# Designing a minibinder against a plasmid pRiA4b ORF-3 family protein

The target is a plasmid pRiA4b ORF-3 family protein from Bacteroidota.

Target sequence: MAHKLIIELKHTEPKISRTVLVPEQFTFHELHVVIQLIMNWENAHLYQFNTGAPYASDSIKIIDEEEEDFFDFGSQFEEYDATDTFIADYFNRQKKKINYIYDFGDDWIHEIRLLKKPTEEVLFPQCIKGENAAPVEDCGGIPGFYHLLDILNNQGKSKEKKELIGWLGLSSDKSYEDEFGFDIDVVNQRLLETFDQHQ

Starting binder: MLFSEMSKEEKKEFKEKLKFIKDFKEEFLSESNEEDFEKLLAEFKKKAYEQLEKKGVKDRDLAGYYIRYYFRNSQ

Modelled complex:
Amino acid sequence: MAHKLIIELKHTEPKISRTVLVPEQFTFHELHVVIQLIMNWENAHLYQFNTGAPYASDSIKIIDEEEEDFFDFGSQFEEYDATDTFIADYFNRQKKKINYIYDFGDDWIHEIRLLKKPTEEVLFPQCIKGENAAPVEDCGGIPGFYHLLDILNNQGKSKEKKELIGWLGLSSDKSYEDEFGFDIDVVNQRLLETFDQHQ
Amino acid sequence: MLFSEMSKEEKKEFKEKLKFIKDFKEEFLSESNEEDFEKLLAEFKKKAYEQLEKKGVKDRDLAGYYIRYYFRNSQ
């Protein structure tokens, strides 16, 4: 059976969310890859999941034993290997939420919630709903994203706006939403291309 | 970039340039009037990155993790 998850980016207005069906046997690393694709991100930064408060709870991440030996802070929190921890071993009737952090510089924090389970299996992850465009990679976190939108929407045709349009790769007749908006067919094609074992 | 993916020289440089974080938190708190934890963390992060830029640290992933982890979890 598949897991039905809603993934909401925190601290945005309007809400940025995605709803996905994920195969039951997926690891948290595979879930990370799903999130990268549905948010139109490049997997260019570190990530972790937190079972409670971000940065202050048990985590599920890529384990780096050399880093742990080097930075001995005496943590009271457990760390689990994302490549060897299955989402089915975490999510149940009592544990319906986990936080996901991508890019510790830009600090993209998401709440992931388990919704009512579907009764059918899926062979690969599928996005079934999405709301609003995600922030573009490396735009500077929540403050950077809103600064970017402010420049695009409210400053007319300044030099700064022209440079930003160039950096984003926007044509003169496209808005941010036109270029970076949520497109369920594009997202699902990426998911298919990434996770279809019979390609 | 994972820490284990750094060269021996990069690891040594990174550790040396982050040594200040332990003492910086105490100094920062002694000088700050802010009582809102999240605003205080945001100000701390901003100042810590400014110091790291002066020291030539370009990485924001590992550095960002340890700045936040230390501020939230160390006493």

All structures and binding effects here come from computed models of the complex, not from measurements.

## Trial 1: glutamate in place of Arg60, lysine in place of Arg68, leucine in place of Tyr69

How do these replacements in binder helix 3 compare with the starting design, the first reference?

Result: Predicted binding is far weaker, with no reliable pose. In the reference, Arg68 forms a salt bridge with target Asp107, and Tyr69 contacts target Phe73 and Ser75, while Arg60 is peripheral. No single replacement can be blamed.

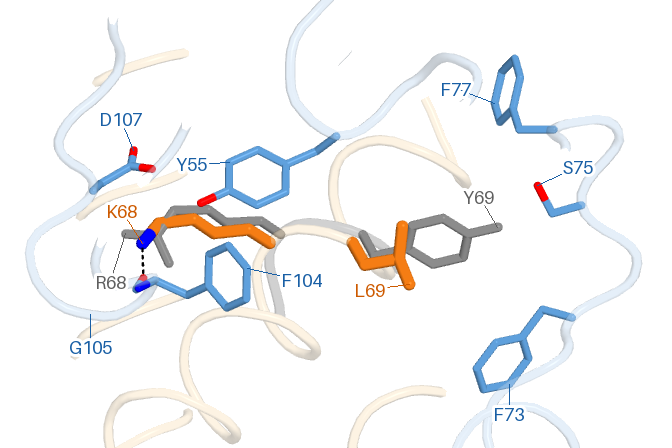
Lysine in place of Arg68 and leucine in place of Tyr69 (old gray, new orange), with target Tyr55, Phe73 and Asp107 (blue). In every panel, a dashed line is a polar contact in that particular model; some don't hold up in repeat predictions, and the text doesn't count them.

## Trial 2: lysine in place of Leu2, threonine in place of Ser4, leucine in place of Gly64

What happens when the binder's N-terminal loop and helix 3 change together?

Result: Predicted binding weakens greatly, and the pose is uncertain. Leu2 normally rests against target Leu46 and Ile62, a nonpolar patch that may disfavor lysine. Ser4's hydrogen bonds to target Asp64 could also suffer, whereas Gly64 only grazes target Phe104.

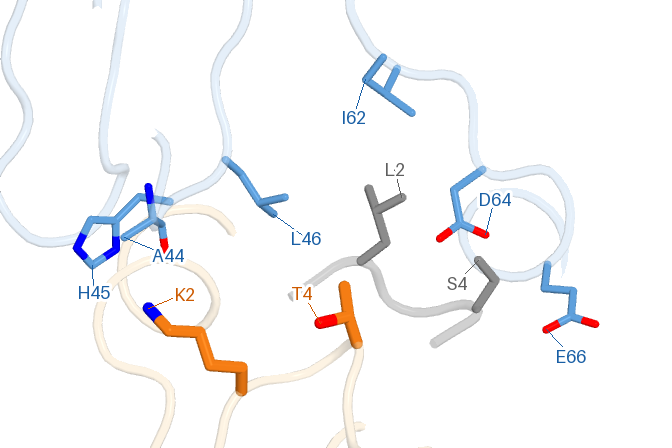
Lysine in place of Leu2 and threonine in place of Ser4, overlaid on the reference pose, with target Leu46, Ile62 and Asp64.

## Trial 3: isoleucine in place of Phe3, phenylalanine in place of Tyr66, alanine in place of Arg72

What do smaller side chains do in the same loop and helix?

Result: Predicted binding is stronger, and this becomes the reference. In a shifted pose, Ile3 keeps the backbone hydrogen bond to target Asp64. Phe66 gives up tyrosine's bond to target Glu67 and joins Ile3 against target Phe70 and Phe71. Arg72 hardly reached the target, but Ala72 touches its Ala56 and makes a backbone hydrogen bond with its Gln76. The fit may be closer, though credit belongs to the set.

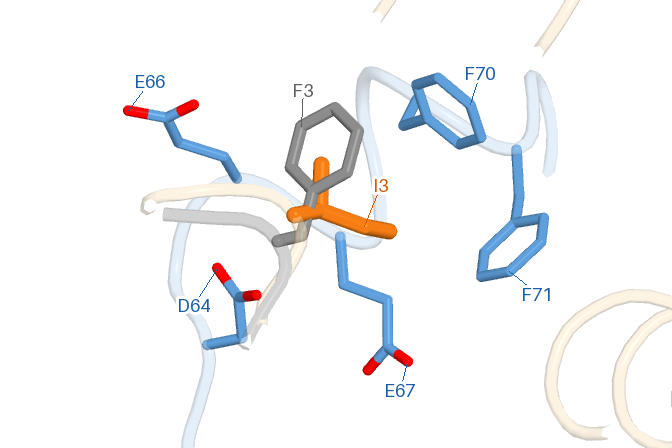
Isoleucine in place of Phe3, with target Asp64, Phe70 and Phe71.

## Trial 4: tyrosine in place of Asp61

How does exchanging an acid for a ring affect helix 3?

Result: Predicted binding is weaker. Tyrosine still touches target His45 and Leu46, but loses aspartate's hydrogen bonds to target His45 and the Leu46 and Phe104 backbones. Those bonds apparently outweigh aspartate's repulsion from target Asp103.

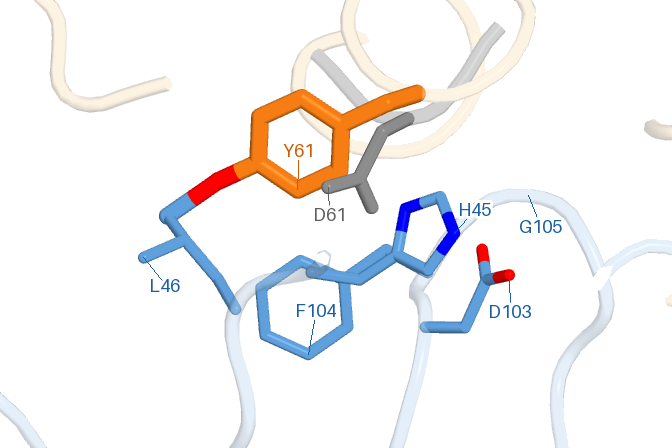
Tyrosine in place of Asp61, with target His45, Leu46 and Phe104.

## Trial 5: valine in place of Phe14, lysine in place of Glu38, asparagine in place of Tyr70

What follows from one replacement in each binder helix?

Result: Predicted binding is much weaker, and no dependable pose emerges. Binder Phe14 and Tyr70 had touched target Phe70 and Phe73, respectively, and Glu38 had paired with target Lys10. Lost aromatic packing and the reversed charge are both plausible causes.

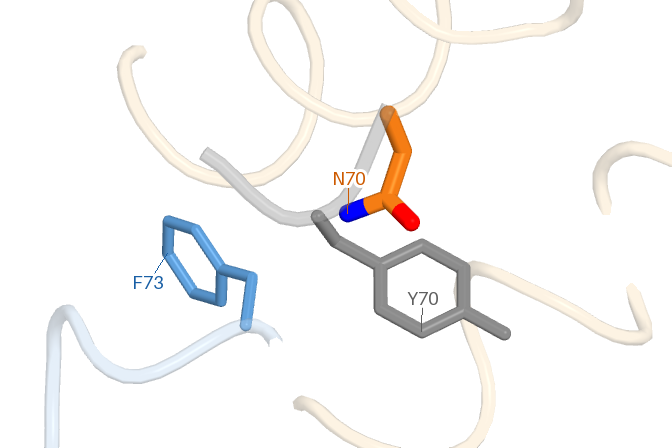
Asparagine in place of Tyr70, with target Phe73.

## Trial 6: lysine in place of Ile3, arginine in place of Ser4, glutamate in place of Tyr69

How do new charges fare in the N-terminal loop and helix 3?

Result: They weaken predicted binding. Both loop residues lose steady contact, including their hydrogen bonds to target Asp64. Glu69 pairs with target Lys61, but lies near the like-charged target Glu79 and lacks tyrosine's contacts with target Phe71 and Ser75.

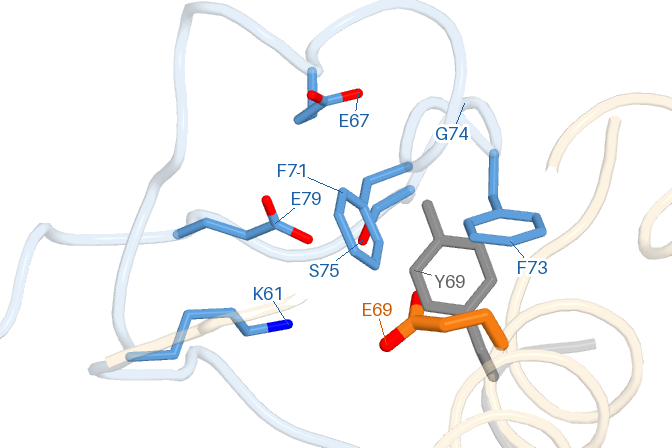
Glutamate in place of Tyr69, with target Lys61, Phe73 and Glu79.

## Trial 7: tyrosine in place of Ser4

What does a ring do at this loop position?

Result: Predicted binding is weaker. The pose shifts, tyrosine only brushes target Asp64, and binder Leu2 and Ile3 also lose their hold on that residue. Serine's short, hydrogen-bonding side chain probably helps seat the whole loop.

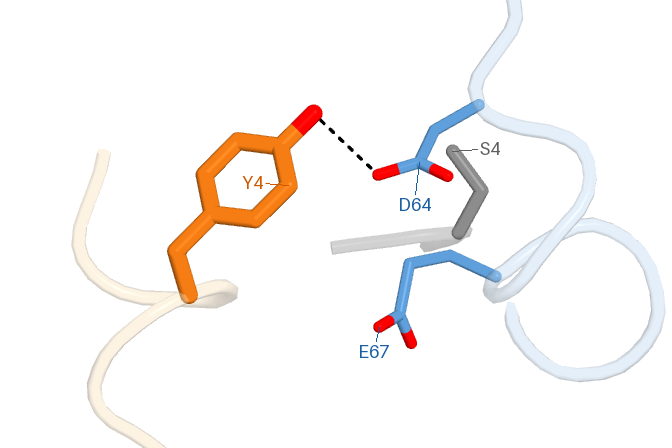
Tyrosine in place of Ser4, with the old binder overlaid on the new pose, and target Asp64 and Glu67.

## Trial 8: tyrosine in place of Ser4, glutamine in place of Asn73, valine in place of Ser74

What if both ends of the binder change?

Result: The combination gives weaker predicted binding. The pose moves, and Tyr4 meets target Phe70 instead of Asp64. Gln73, one carbon longer than asparagine, loses the hydrogen bonds to target Ser75 and Gln76. Val74 loses serine's contact with target Phe73.

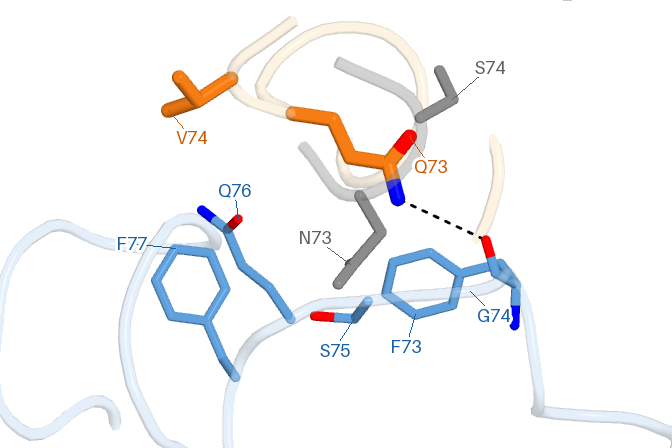
Glutamine in place of Asn73 and valine in place of Ser74, with target Phe73, Ser75 and Gln76.

## Trial 9: alanine in place of Arg68

What comes of trimming this charged helix 3 residue to a methyl group?

Result: Predicted binding is far stronger, making this the new reference. Alanine still touches target Tyr55, but gives up arginine's hydrogen bonds and its salt bridge with target Asp107. Binder Lys45 now lies against that tyrosine, and in this model it pairs with target Asp107 and bonds to the target's Phe104 backbone. Arginine may have crowded a site that Lys45 serves better.

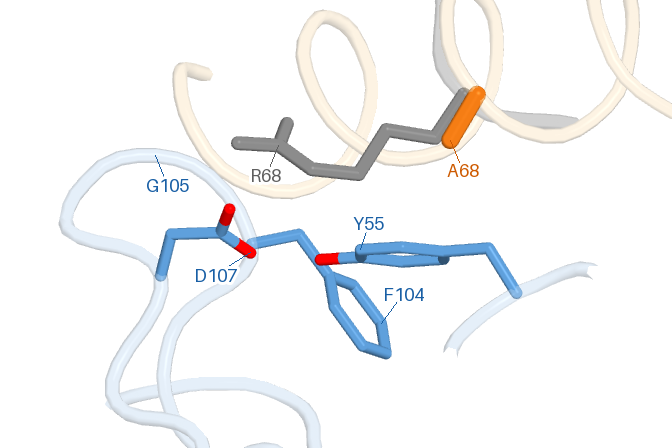
Alanine in place of Arg68, with target Tyr55, Phe104 and Asp107.

## Trial 10: histidine in place of Leu41

How does a polar ring fare here in helix 2?

Result: Predicted binding weakens. Histidine touches target Tyr55 as leucine did, but binder Lys45 no longer does. Nonpolar leucine may allow better packing around that ring.

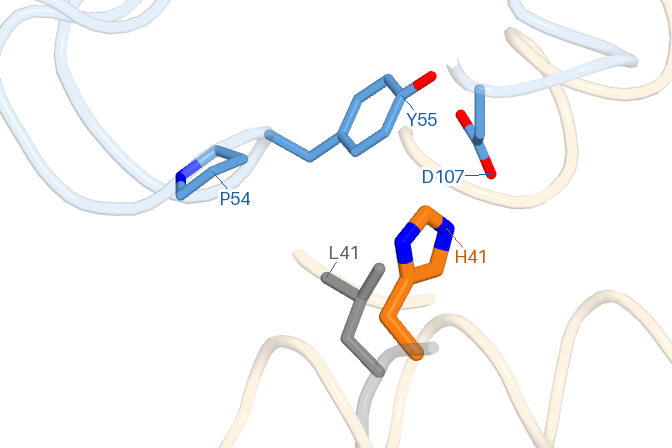
Histidine in place of Leu41, with target Pro54, Tyr55 and Asp107.

## Trial 11: glycine in place of Asn73

What happens without this side chain at the end of helix 3?

Result: Predicted binding is weaker. Asparagine contacts target Phe73, Ser75 and Phe77, with hydrogen bonds to that serine and the target's Gln76 backbone. Glycine merely grazes target Gly74, and may also loosen the helix.

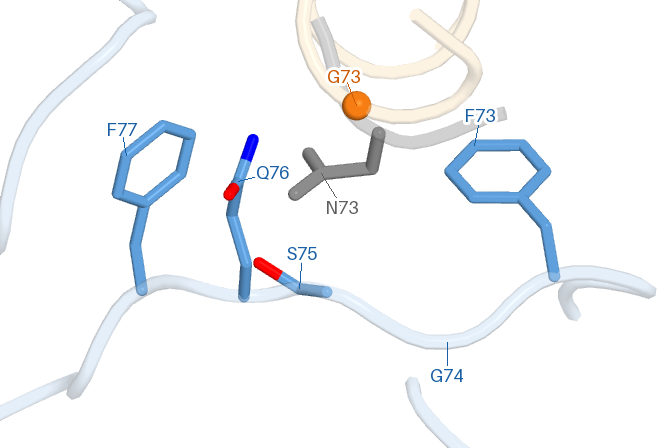
Glycine in place of Asn73, with target Phe73 through Phe77.

## Trial 12: isoleucine in place of Lys12, histidine in place of Leu41, serine in place of Asn73

How do these replacements across all three helices combine?

Result: Together they make predicted binding far weaker. Binder position 12 has no steady contact before or after, His41 stays on target Tyr55, and Ser73 retains only target Phe73. Binder Leu2 and Ile3 also let go of target Asp64, suggesting a wider disturbance.

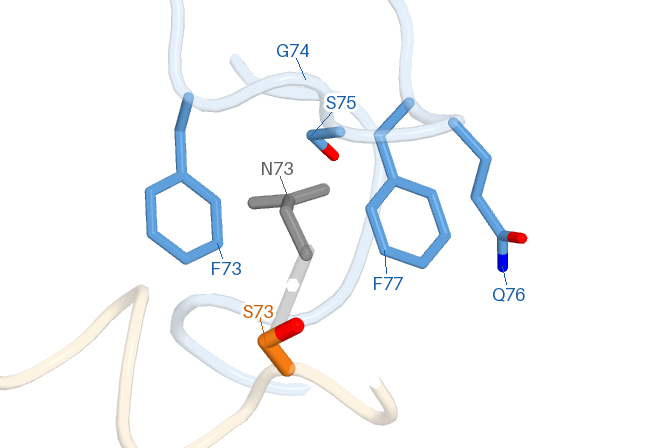
Serine in place of Asn73, with target Phe73 through Phe77.

## Trial 13: serine in place of Asn73

What does this replacement do alone?

Result: Predicted binding is weaker, though less so than in trial 12. Serine touches target Phe73 but misses the hydrogen bonds to target Ser75 and Gln76. Its hydroxyl apparently cannot reproduce the amide's geometry.

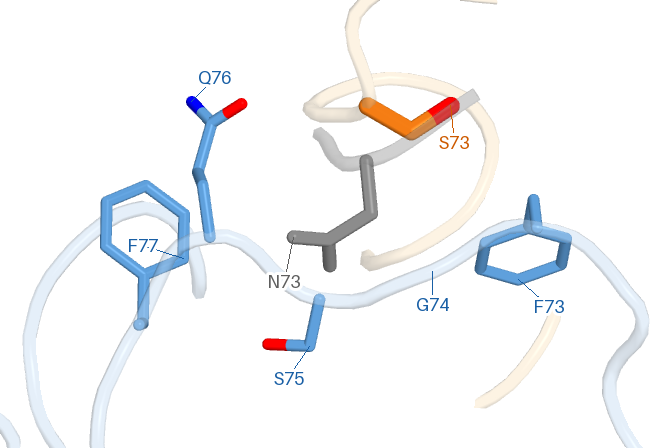
Serine in place of Asn73, with target Phe73, Ser75 and Gln76.

## Trial 14: phenylalanine in place of Glu38

How does an aromatic side chain compare with this helix 2 acid?

Result: It yields weaker predicted binding. Both touch target Ala53 and Pro54, so the direct contacts do not explain the difference. Binder Lys45 loses its packing against target Tyr55, which may contribute.

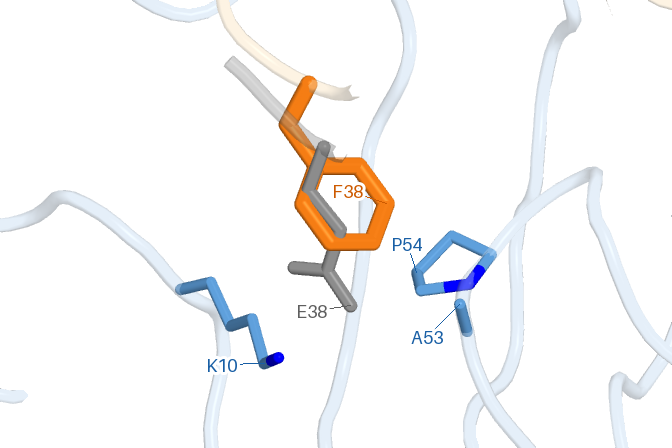
Phenylalanine in place of Glu38, with target Lys10, Ala53 and Pro54.

## Trial 15: methionine in place of Lys45, alanine in place of Tyr69, phenylalanine in place of Asn73

What do these nonpolar replacements do in helices 2 and 3?

Result: Predicted binding is far weaker, with no trustworthy pose. The set removes the charge that paired with target Asp107, the ring against target Phe71 and Phe73, and the amide bonded to target Ser75. Their separate costs cannot be read from this trial.

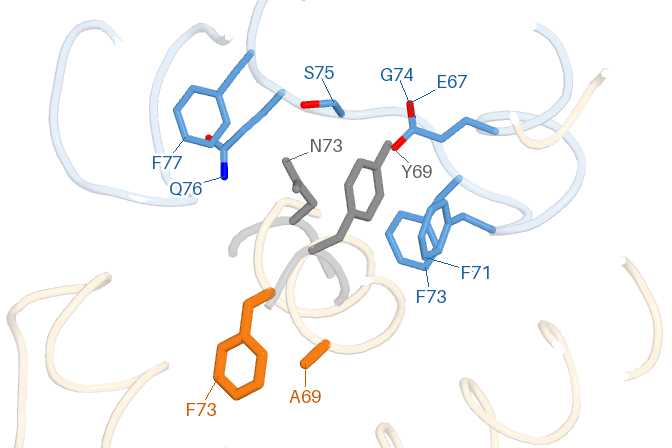
Alanine in place of Tyr69 and phenylalanine in place of Asn73, overlaid on the reference pose, with target Phe71, Phe73 and Ser75.

## Trial 16: tryptophan in place of Gly64

What does added bulk do here in helix 3?

Result: Predicted binding is essentially unchanged, so the reference stays. Tryptophan reaches target Phe104 and Gly105, where glycine made little contact. However, binder Leu2 leaves target Leu46 and binder Ser4 loses a hydrogen bond to target Asp64, so gains and losses may cancel.

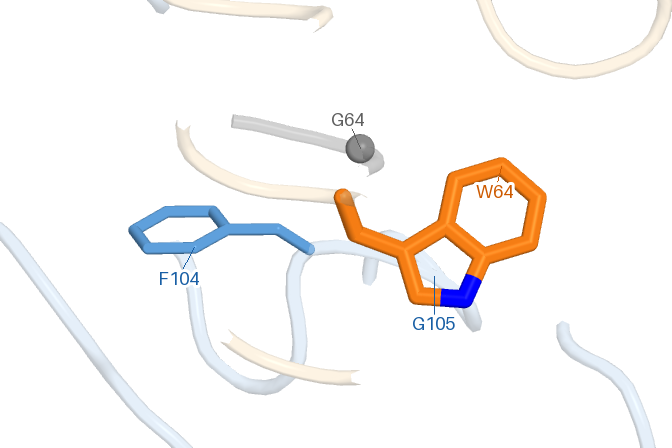
Tryptophan in place of Gly64, with target Phe104 and Gly105.

## Trial 17: valine in place of Asn73

How does a nonpolar residue of similar size compare?

Result: Predicted binding is weaker. Valine preserves the packing against target Phe73, Ser75 and Phe77, but not the hydrogen bonds. Taken with glycine and serine, this suggests that the position needs asparagine's bonds as well as its bulk.

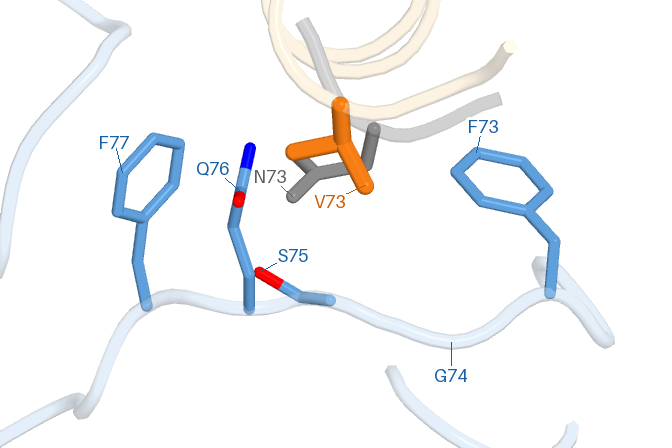
Valine in place of Asn73, with target Phe73 through Phe77.

## What this target wants from a binder

The best design comes from trial 9, with far stronger predicted binding than the start. It carries isoleucine in place of Phe3, phenylalanine in place of Tyr66, and alanine in place of both Arg68 and Arg72.

Final binder: MLISEMSKEEKKEFKEKLKFIKDFKEEFLSESNEEDFEKLLAEFKKKAYEQLEKKGVKDRDLAGYFIAYYFANSQ

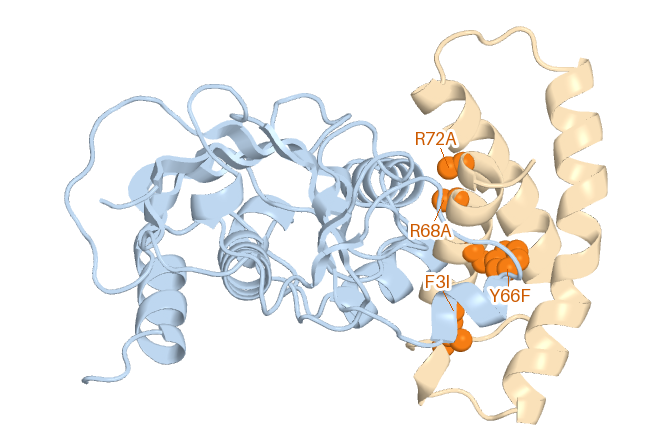
The final complex, with the target pale blue, the binder pale orange and the replaced side chains as orange spheres.

The predictions favor nonpolar and aromatic cover for target Phe70, Phe71 and Phe73, supplied by binder Ile3, Phe14, Phe66, Tyr69 and Tyr70. They also favor short, well-placed polar side chains: Ser4 for target Asp64, Asp61 for target His45 and the nearby backbone, and Asn73 for target Ser75 and Gln76.

Around target Tyr55, the preferred binder residues are Leu41, a small Ala68, and Lys45, which also meets target Asp107. Binder Ala72 is favored as part of a set, and position 64 tolerates tryptophan without benefit. The models argue against bulk at binder position 4, aromatic rings at 38 or 61, histidine at 41, and giving up the hydrogen bonds at 73.